The target was a NifU C-terminal domain-containing protein from Thermoplasmata, annotated as part of the NIF system for FeS cluster assembly. Its binding site combined an acidic helical stretch with a neighboring strand and nearby loops.

Target sequence: MIKRIVEEFNKYRSPEAVTKLVSFDGNSIVVEFMGCFCHTCGVYDYVDDFRIMLEDAGIKTVVEKIKEVDNGLSAVFVVK

The binder was an antibody Fv, starting from these sequences: VH: EVQLVESGGGLVQPGGSLRLSCAASEFTLSNYRISWVRQAPGKGLEWVSVITRSGRTYYADSVKGRFTISRDNSKNTLYLQMNSLRAEDTGVYYCARQEKFYLGYWGQGTLVTVSS VL: DIQMTQSPSSLSASVGDRVTITCQASQDIKFFFNWYQQKPGKAPKLLIFDASKLQTGVPSRFSASGSGTDFTFTISSLQPEDIATYYCHQMGLLTQTFGQGTRLEIK

Computed backbone of the complex, before any changes:
């Protein structure tokens, strides 16, 4: 399920924004967001878009944490 | 140069309505998250509302249900429709463009006074 | 839901003094945290983003640190042009919060 959401996000948003599933333990979903979005300040929008895509797929989450990494952002989505 | 220019402020009675505008120049407004931030006279900054690139909107609890943020992309202009105004809504209203993690470009502000 | 309290609310200091302002959040800050300067009659200006990173063009006498609920902003040697009100800010995904501000004056 989550891997398909990552693939769909990347299909329609790359190369501006690309996601990678870092981990999923059944409760916390860690996703890295990379790309050129820093110039348009779209990074929060891509995190929020991913949250909505999870919700549309029946997975309600809260964004628990966002942090900067070398070439993008890491976001933690916690299942409600 | 990037500019944001607010307008539409004025004197209004409690319970009244007012619509603020924020005209953007030298950038496409719909490519950024844009917020309204207000400041009561002699007081601190208070975040009011944001519109996202995709058009989703979020509000501070103090204004939810009374204020509506919107934009007209053909005019490159942001709006704040303020209804059921209260004295505590008095202040200078800024529009601010979100950069990556902060509000980097601000307008000069427009004054809203709610008094009887 | 996040409230942020700055201390002190106001202070006076002499040119050359080290000035420290703190910001305490009501819960752990899980998103980005920033500091702004607002001079009288002007819009706020970003000084520090992501808790400790200086914006381009900001003098090196400004610094900040912190994580969780406790954040500190420092001017190592106060200059006359630093008369302003300083605000801490948390940039949440959906909503944002500012501290109440700290007004800084020169003696």

HC and LC mark the binder's heavy and light chains, and residues without either label belong to the target. Numbering is sequential along each chain. All structures and outcomes came from computational prediction, with nothing measured in an assay.

At the start, HC R33, HC R53 and HC R56 faced the acidic patch of E16, D45, D48 and D49. The light chain covered Y44 and the strand from V63 to E68. Each variant was built on the running best and compared with it, and only improvements were kept.

HC F101Y + LC G92E was predicted to impair binding severely. HC F101 had rested against E68 and L73, while LC G92 had grazed Y44. The variant could not be placed reliably, so its contacts were unknown. Glutamate may have been too bulky for the glycine's place, but the added tyrosine hydroxyl could also have mattered.

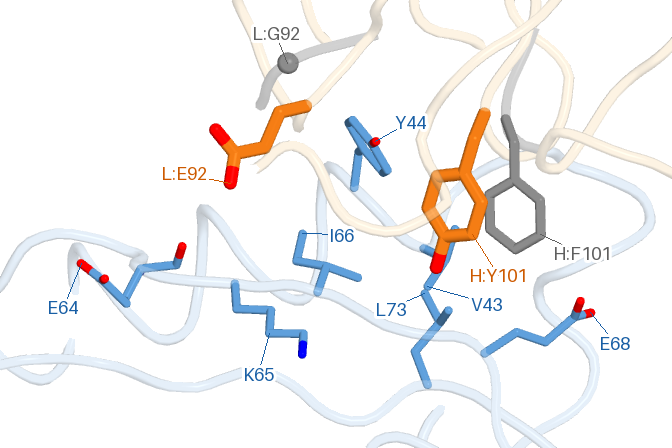
HC F101Y + LC G92E is overlaid on the earlier pose near Y44, E68 and L73, with old side chains gray, new ones orange and target residues blue. Here and below, any dashes link polar atoms that lie close in one sampled model; the text follows the consensus of the predictions, so the two can differ.

With LC K30N + LC L93I, the modelled interface improved, giving a new running best. LC N30 traded the lysine's salt bridge with E64 for a hydrogen bond to that residue's backbone, lay against K65 and preserved the backbone pairing with I66. LC I93 retained the leucine's contacts with Y44, V47, D48 and V63 and also reached I66. Its different branching may have suited this largely nonpolar patch.

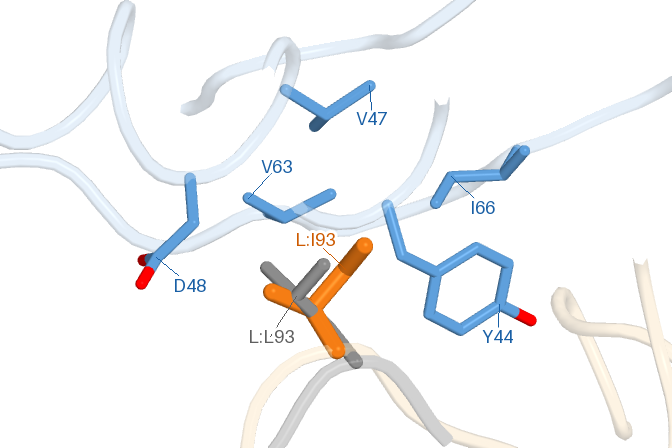
LC L93I is shown among Y44, V47, D48, V63 and I66.

LC I93N + LC L94V was a far poorer predicted binder, with no dependable pose. LC L94 had only brushed D48 and R51, so the likelier cause was placing a polar amide in the hydrophobic patch that LC I93 had filled.

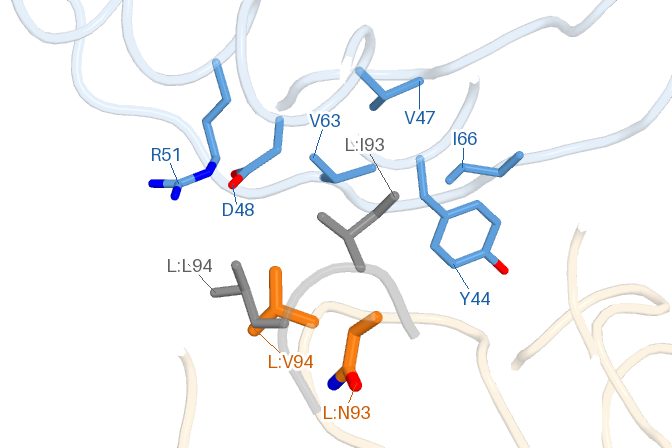
LC I93N + LC L94V is overlaid on the earlier pose near Y44, V47, R51 and V63.

The predicted effect of LC N30E + LC D50H was strongly negative, and the binding geometry became uncertain. LC N30 had bonded to the backbone of E64, whose side chain might repel a glutamate. Histidine removed the acid of LC D50 from beside E68, but its own effect could not be separated.

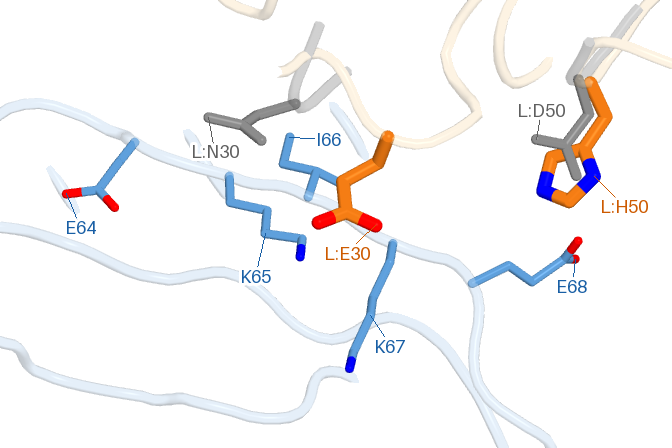
LC N30E + LC D50H is laid onto the earlier pose beside the strand from E64 to E68.

LC F31D + LC L94V was predicted to diminish binding sharply, again leaving no trustworthy pose. The ring of LC F31 had covered V63 and I66, and a carboxylate would probably be costly to bury there. The accompanying valine may have contributed.

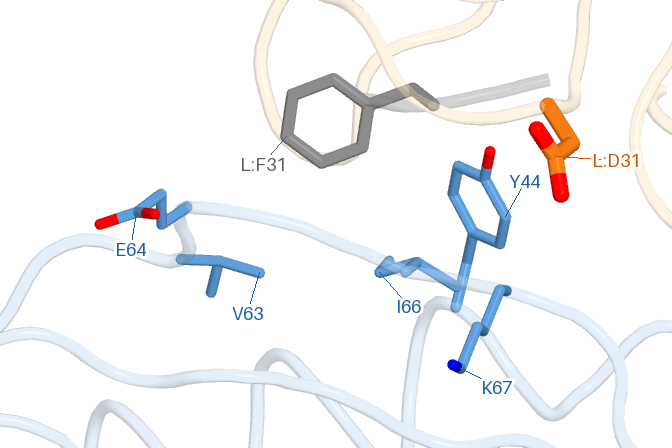
LC F31D is superimposed on the earlier pose near V63, E64 and I66.

With HC K100F + LC L94G, the modelled interface deteriorated. Phenylalanine kept the lysine's contact with C38 and added V43, but gave up the salt bridge to E68. Glycine lost the leucine's faint contact with D48 and R51. Elsewhere, HC F101 and LC F32 left E68, and HC Y58 lost a hydrogen bond to R51. The extra nonpolar contact apparently did not compensate.

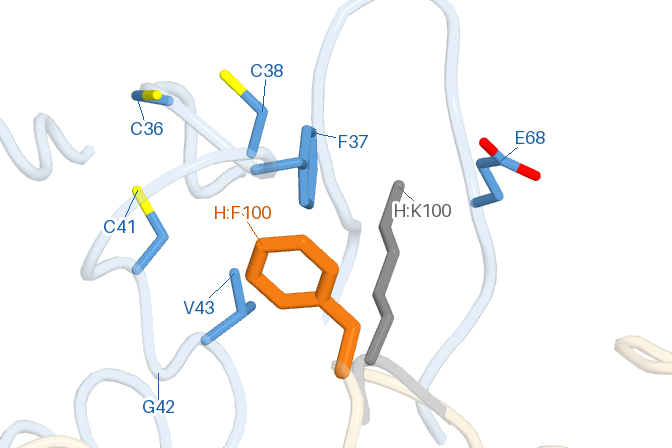
HC K100F appears with C38, V43 and E68.

LC F31A + LC L94M was a poorer predicted binder. Methionine stayed peripheral, skimming R51, whereas alanine no longer reached V63 or I66, and neighboring LC F32 lost contact with K67. This suggested that LC position 31 needed enough bulk to cover the strand.

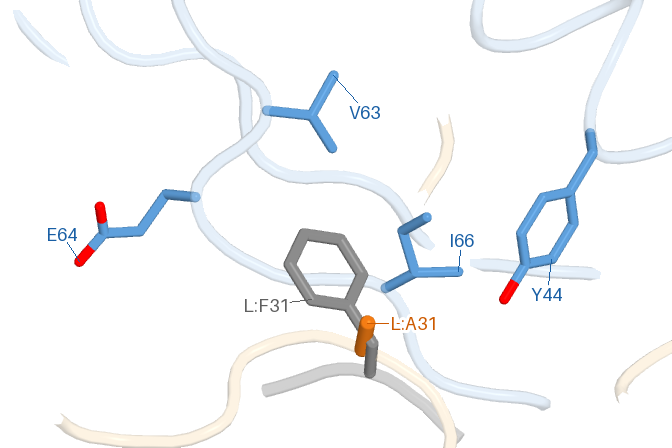
LC F31A is shown beside V63, E64 and I66.

HC S54R + HC Q98E was predicted to boost binding and became the running best. The serine had scarcely reached D45 and D49, while arginine formed a salt bridge with D49 despite the nearby positive charge of R13. HC R53 gained contact with Y46, including a hydrogen bond, and LC F32 gained a backbone hydrogen bond to Y44 while leaving E68. HC E98 remained marginal, making the new charge pair the more plausible contributor, though it was not tested alone.

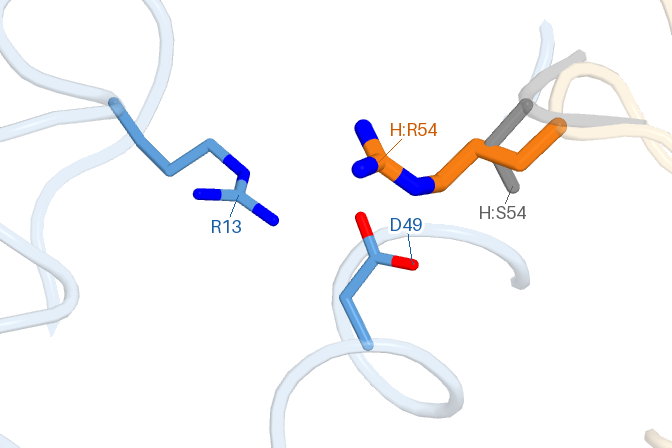
HC S54R is shown with R13 and D49.

For LC D50L + LC L94H, the predicted effect was positive, and both substitutions were carried forward. Leucine lay against E68, where aspartate had presumably been repelled. Histidine turned a glancing contact into a hydrogen bond with D48. Together these changes seemed to outweigh losses that included the salt bridge from HC K100 to E68 and the hydrogen bond from HC Y58 to R51.

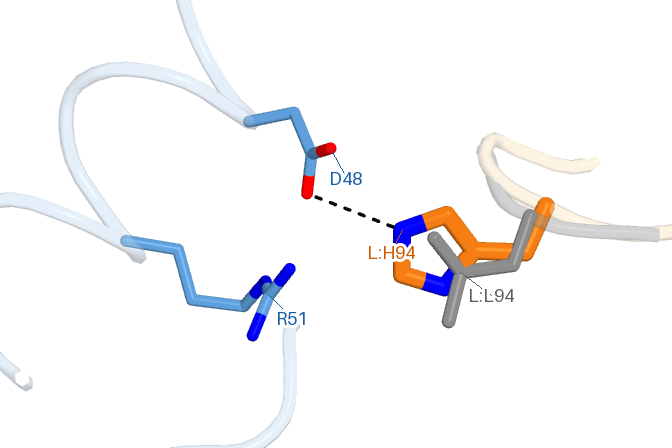
LC L94H appears beside D48 and R51.

HC K100Q + LC I93L was predicted to impair binding. Glutamine touched V43 just as lysine had, but the restored leucine lost V47 and I66. Although HC R53 gained a salt bridge to D45, the thinner hydrophobic packing may have mattered more, as may the removal of a positive charge near an acidic surface.

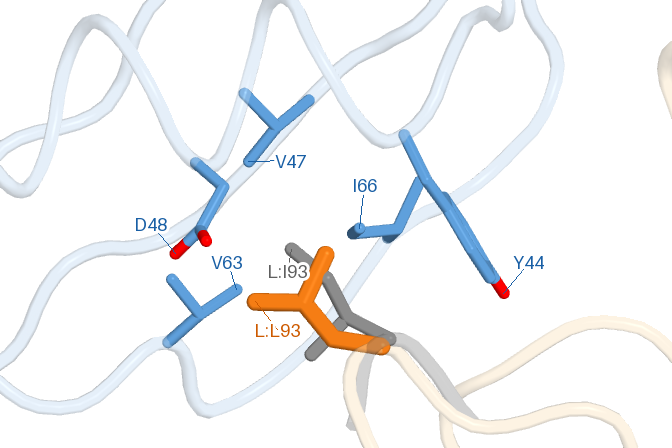
LC I93L is shown among Y44, V47, D48, V63 and I66.

HC R54H + LC F31Q made the modelled interface deteriorate markedly. Histidine reduced the salt bridge with D49 to a hydrogen bond. Glutamine kept I66 and bonded to the backbone of V63, but surrendered the ring's packing against Y44, V63 and K65. LC N30 also lost its bond to E64. The new hydrogen bonds seemed poor replacements for a charge pair and a broad aromatic surface.

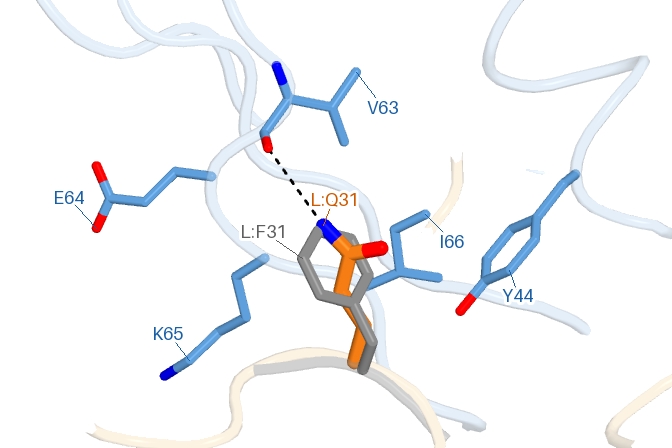
LC F31Q appears with Y44, V63, K65 and I66.

The predicted effect of HC R56Y + LC I93L was negative. Tyrosine maintained contact with I52 but could not reproduce the arginine's salt bridges to D48 and D49. Leucine again fell short of V47 and I66, so either substitution could have been responsible.

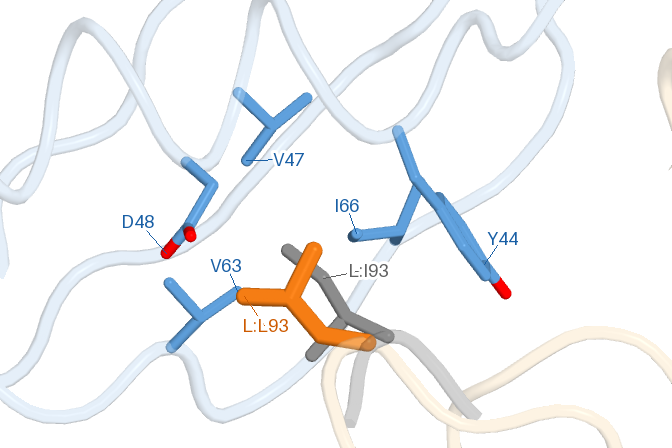
LC I93L is drawn against Y44, V47, V63 and I66.

LC F32L + LC G92L was predicted to diminish binding greatly, and no reliable complex emerged. LC F32 had contacted V43, Y44, I66 and L73, some of which leucine might have missed. However, this variant also shared the loss of LC G92 with the one carrying LC G92E, suggesting that the position beside Y44 needed glycine's small size or backbone freedom.

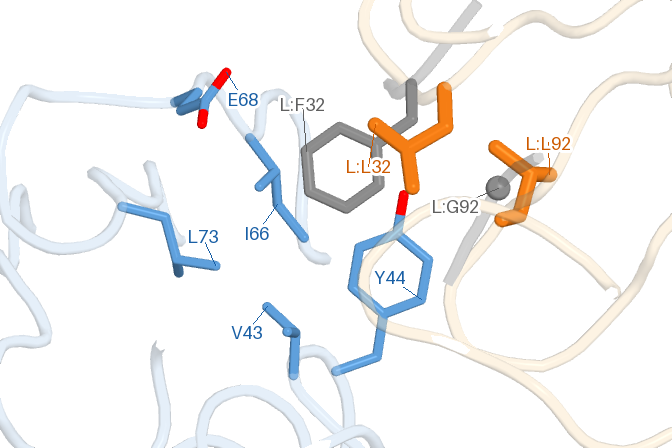
LC F32L + LC G92L is overlaid on the earlier pose near V43, Y44, I66 and L73.

HC E99Q + LC N30S was a much poorer predicted binder. Local contacts did not explain this: serine reproduced the asparagine's interactions with the strand, and HC position 99 had no stable target contact before or after. HC Y32, HC K100 and HC F101 lost their contacts with T40, V43 and E68, respectively, hinting at an indirect shift in the heavy-chain loops.

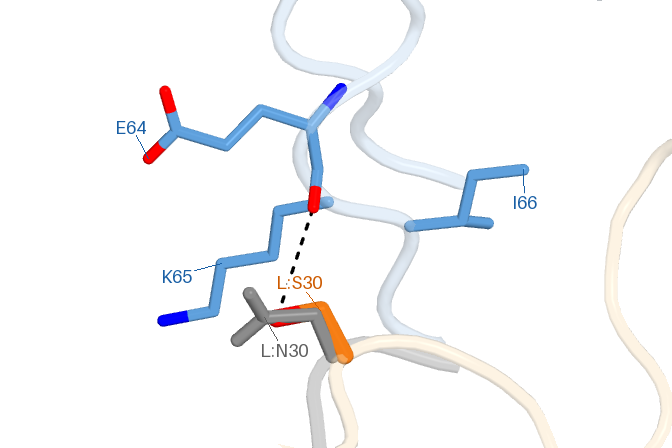
LC N30S is shown alongside E64, K65 and I66.

With LC N30P + LC H94L, the modelled interface deteriorated badly. Proline preserved the K65 contact and the backbone pairing with I66, but lost the hydrogen bond to E64. Leucine merely brushed D48, to which histidine had bonded. Removing hydrogen-bond donors facing both the strand and the helix was the likely cost.

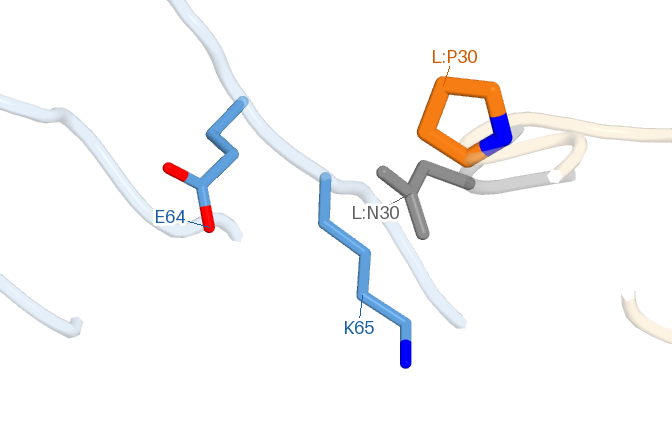
LC N30P appears next to E64 and K65.

HC T52D + LC F32P was predicted to improve binding and became the running best. The direct contacts offered little explanation. Aspartate pressed against D45, which threonine had only grazed, and brought negative charge close to both D45 and D48. Proline retained packing with Y44 and I66 but lost V43, L73 and the backbone hydrogen bond to Y44.

The benefit may have come through neighbors. HC R53 gained a salt bridge to D45, while HC R56 bonded to the D45 backbone and exchanged its D48 salt bridge for packing. Proline might also have stiffened its loop in a useful shape.

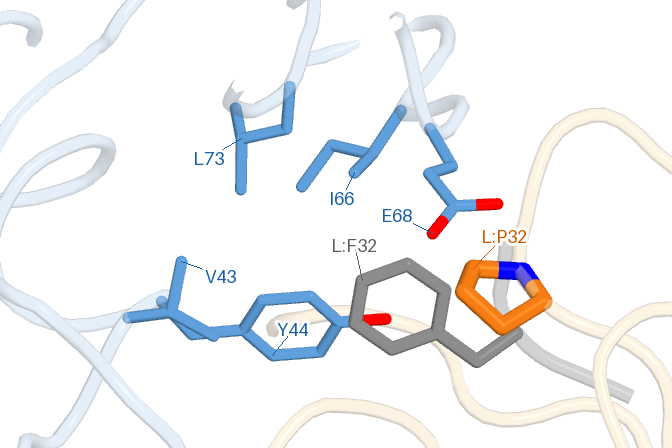
LC F32P is shown with V43, Y44, I66 and L73.

HC L29F + LC A51T left predicted binding essentially unchanged and was not kept. Neither position engaged the target consistently before or after, which fitted the neutral result, although LC P32 lost its contact with Y44.

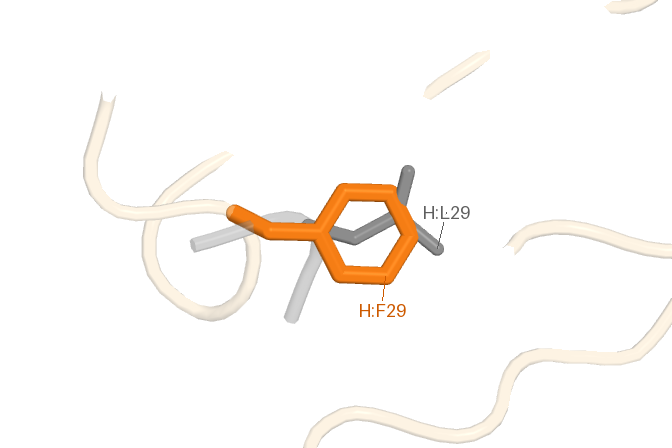
HC L29F is shown with no target residue close enough to draw.

HC F101N + LC P32Y was predicted to impair binding substantially. Asparagine hardly reached E68, against which phenylalanine had rested. Tyrosine kept Y44 and hydrogen-bonded to E68, but lost the proline's contact with I66. Salt bridges were reshuffled: HC R56 gained D48 and HC K100 gained E68, while HC R53 lost E16 and D45 and LC K53 lost E68. Changing the bulk around E68 may therefore have disturbed the wider interface.

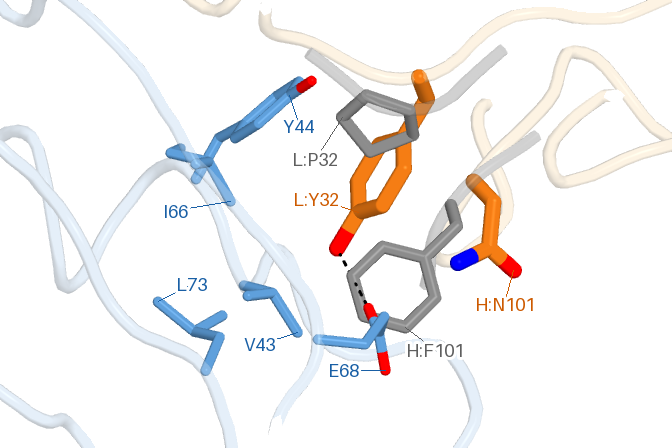
HC F101N + LC P32Y appears with Y44, I66, E68 and L73.

The overall best design carried HC T52D + HC S54R + HC Q98E + LC K30N + LC F32P + LC D50L + LC L93I + LC L94H. It was a far better predicted binder than the start, with a confidently modelled interface.

Final sequences: VH: EVQLVESGGGLVQPGGSLRLSCAASEFTLSNYRISWVRQAPGKGLEWVSVIDRRGRTYYADSVKGRFTISRDNSKNTLYLQMNSLRAEDTGVYYCAREEKFYLGYWGQGTLVTVSS VL: DIQMTQSPSSLSASVGDRVTITCQASQDINFPFNWYQQKPGKAPKLLIFLASKLQTGVPSRFSASGSGTDFTFTISSLQPEDIATYYCHQMGIHTQTFGQGTRLEIK

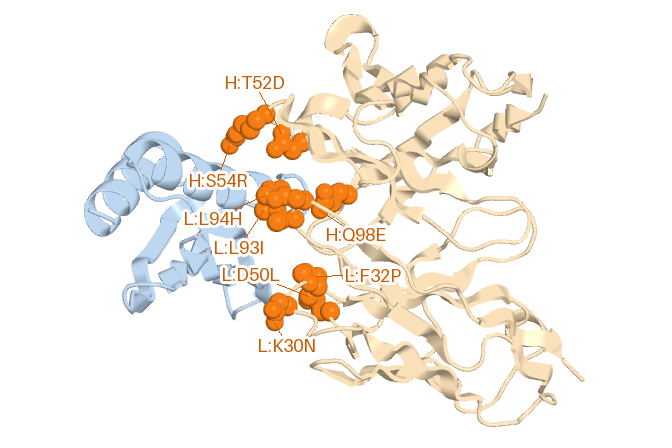
The whole final complex shows the target in pale blue, the binder in pale orange and the side chains changed from the start as orange spheres.

Because substitutions came in pairs, preferences at single positions remained inferences. Against the acidic patch of E16, D45, D48 and D49, the predictions favored arginines at HC 54 and HC 56, alongside the unvaried HC R33 and HC R53, with LC H94 and HC Y58 hydrogen-bonding to D48. Over Y44, V47, V63 and I66, they favored nonpolar cover from isoleucine at LC 93 and phenylalanine at LC 31, with compact proline accommodated at LC 32. Along the strand, they favored asparagine at LC 30 for backbone hydrogen bonding, and LC L50 and HC F101 against E68, with LC K53 supplying the countercharge.

The predictions disfavored variants that put polar residues at LC 31 or LC 93, shrank LC F31, replaced LC G92, or removed the positive charge at HC 54, HC 56 or HC 100. Overall, they favored cationic and hydrogen-bonding groups facing the acidic helix, beside closely fitted hydrophobic side chains between helix and strand.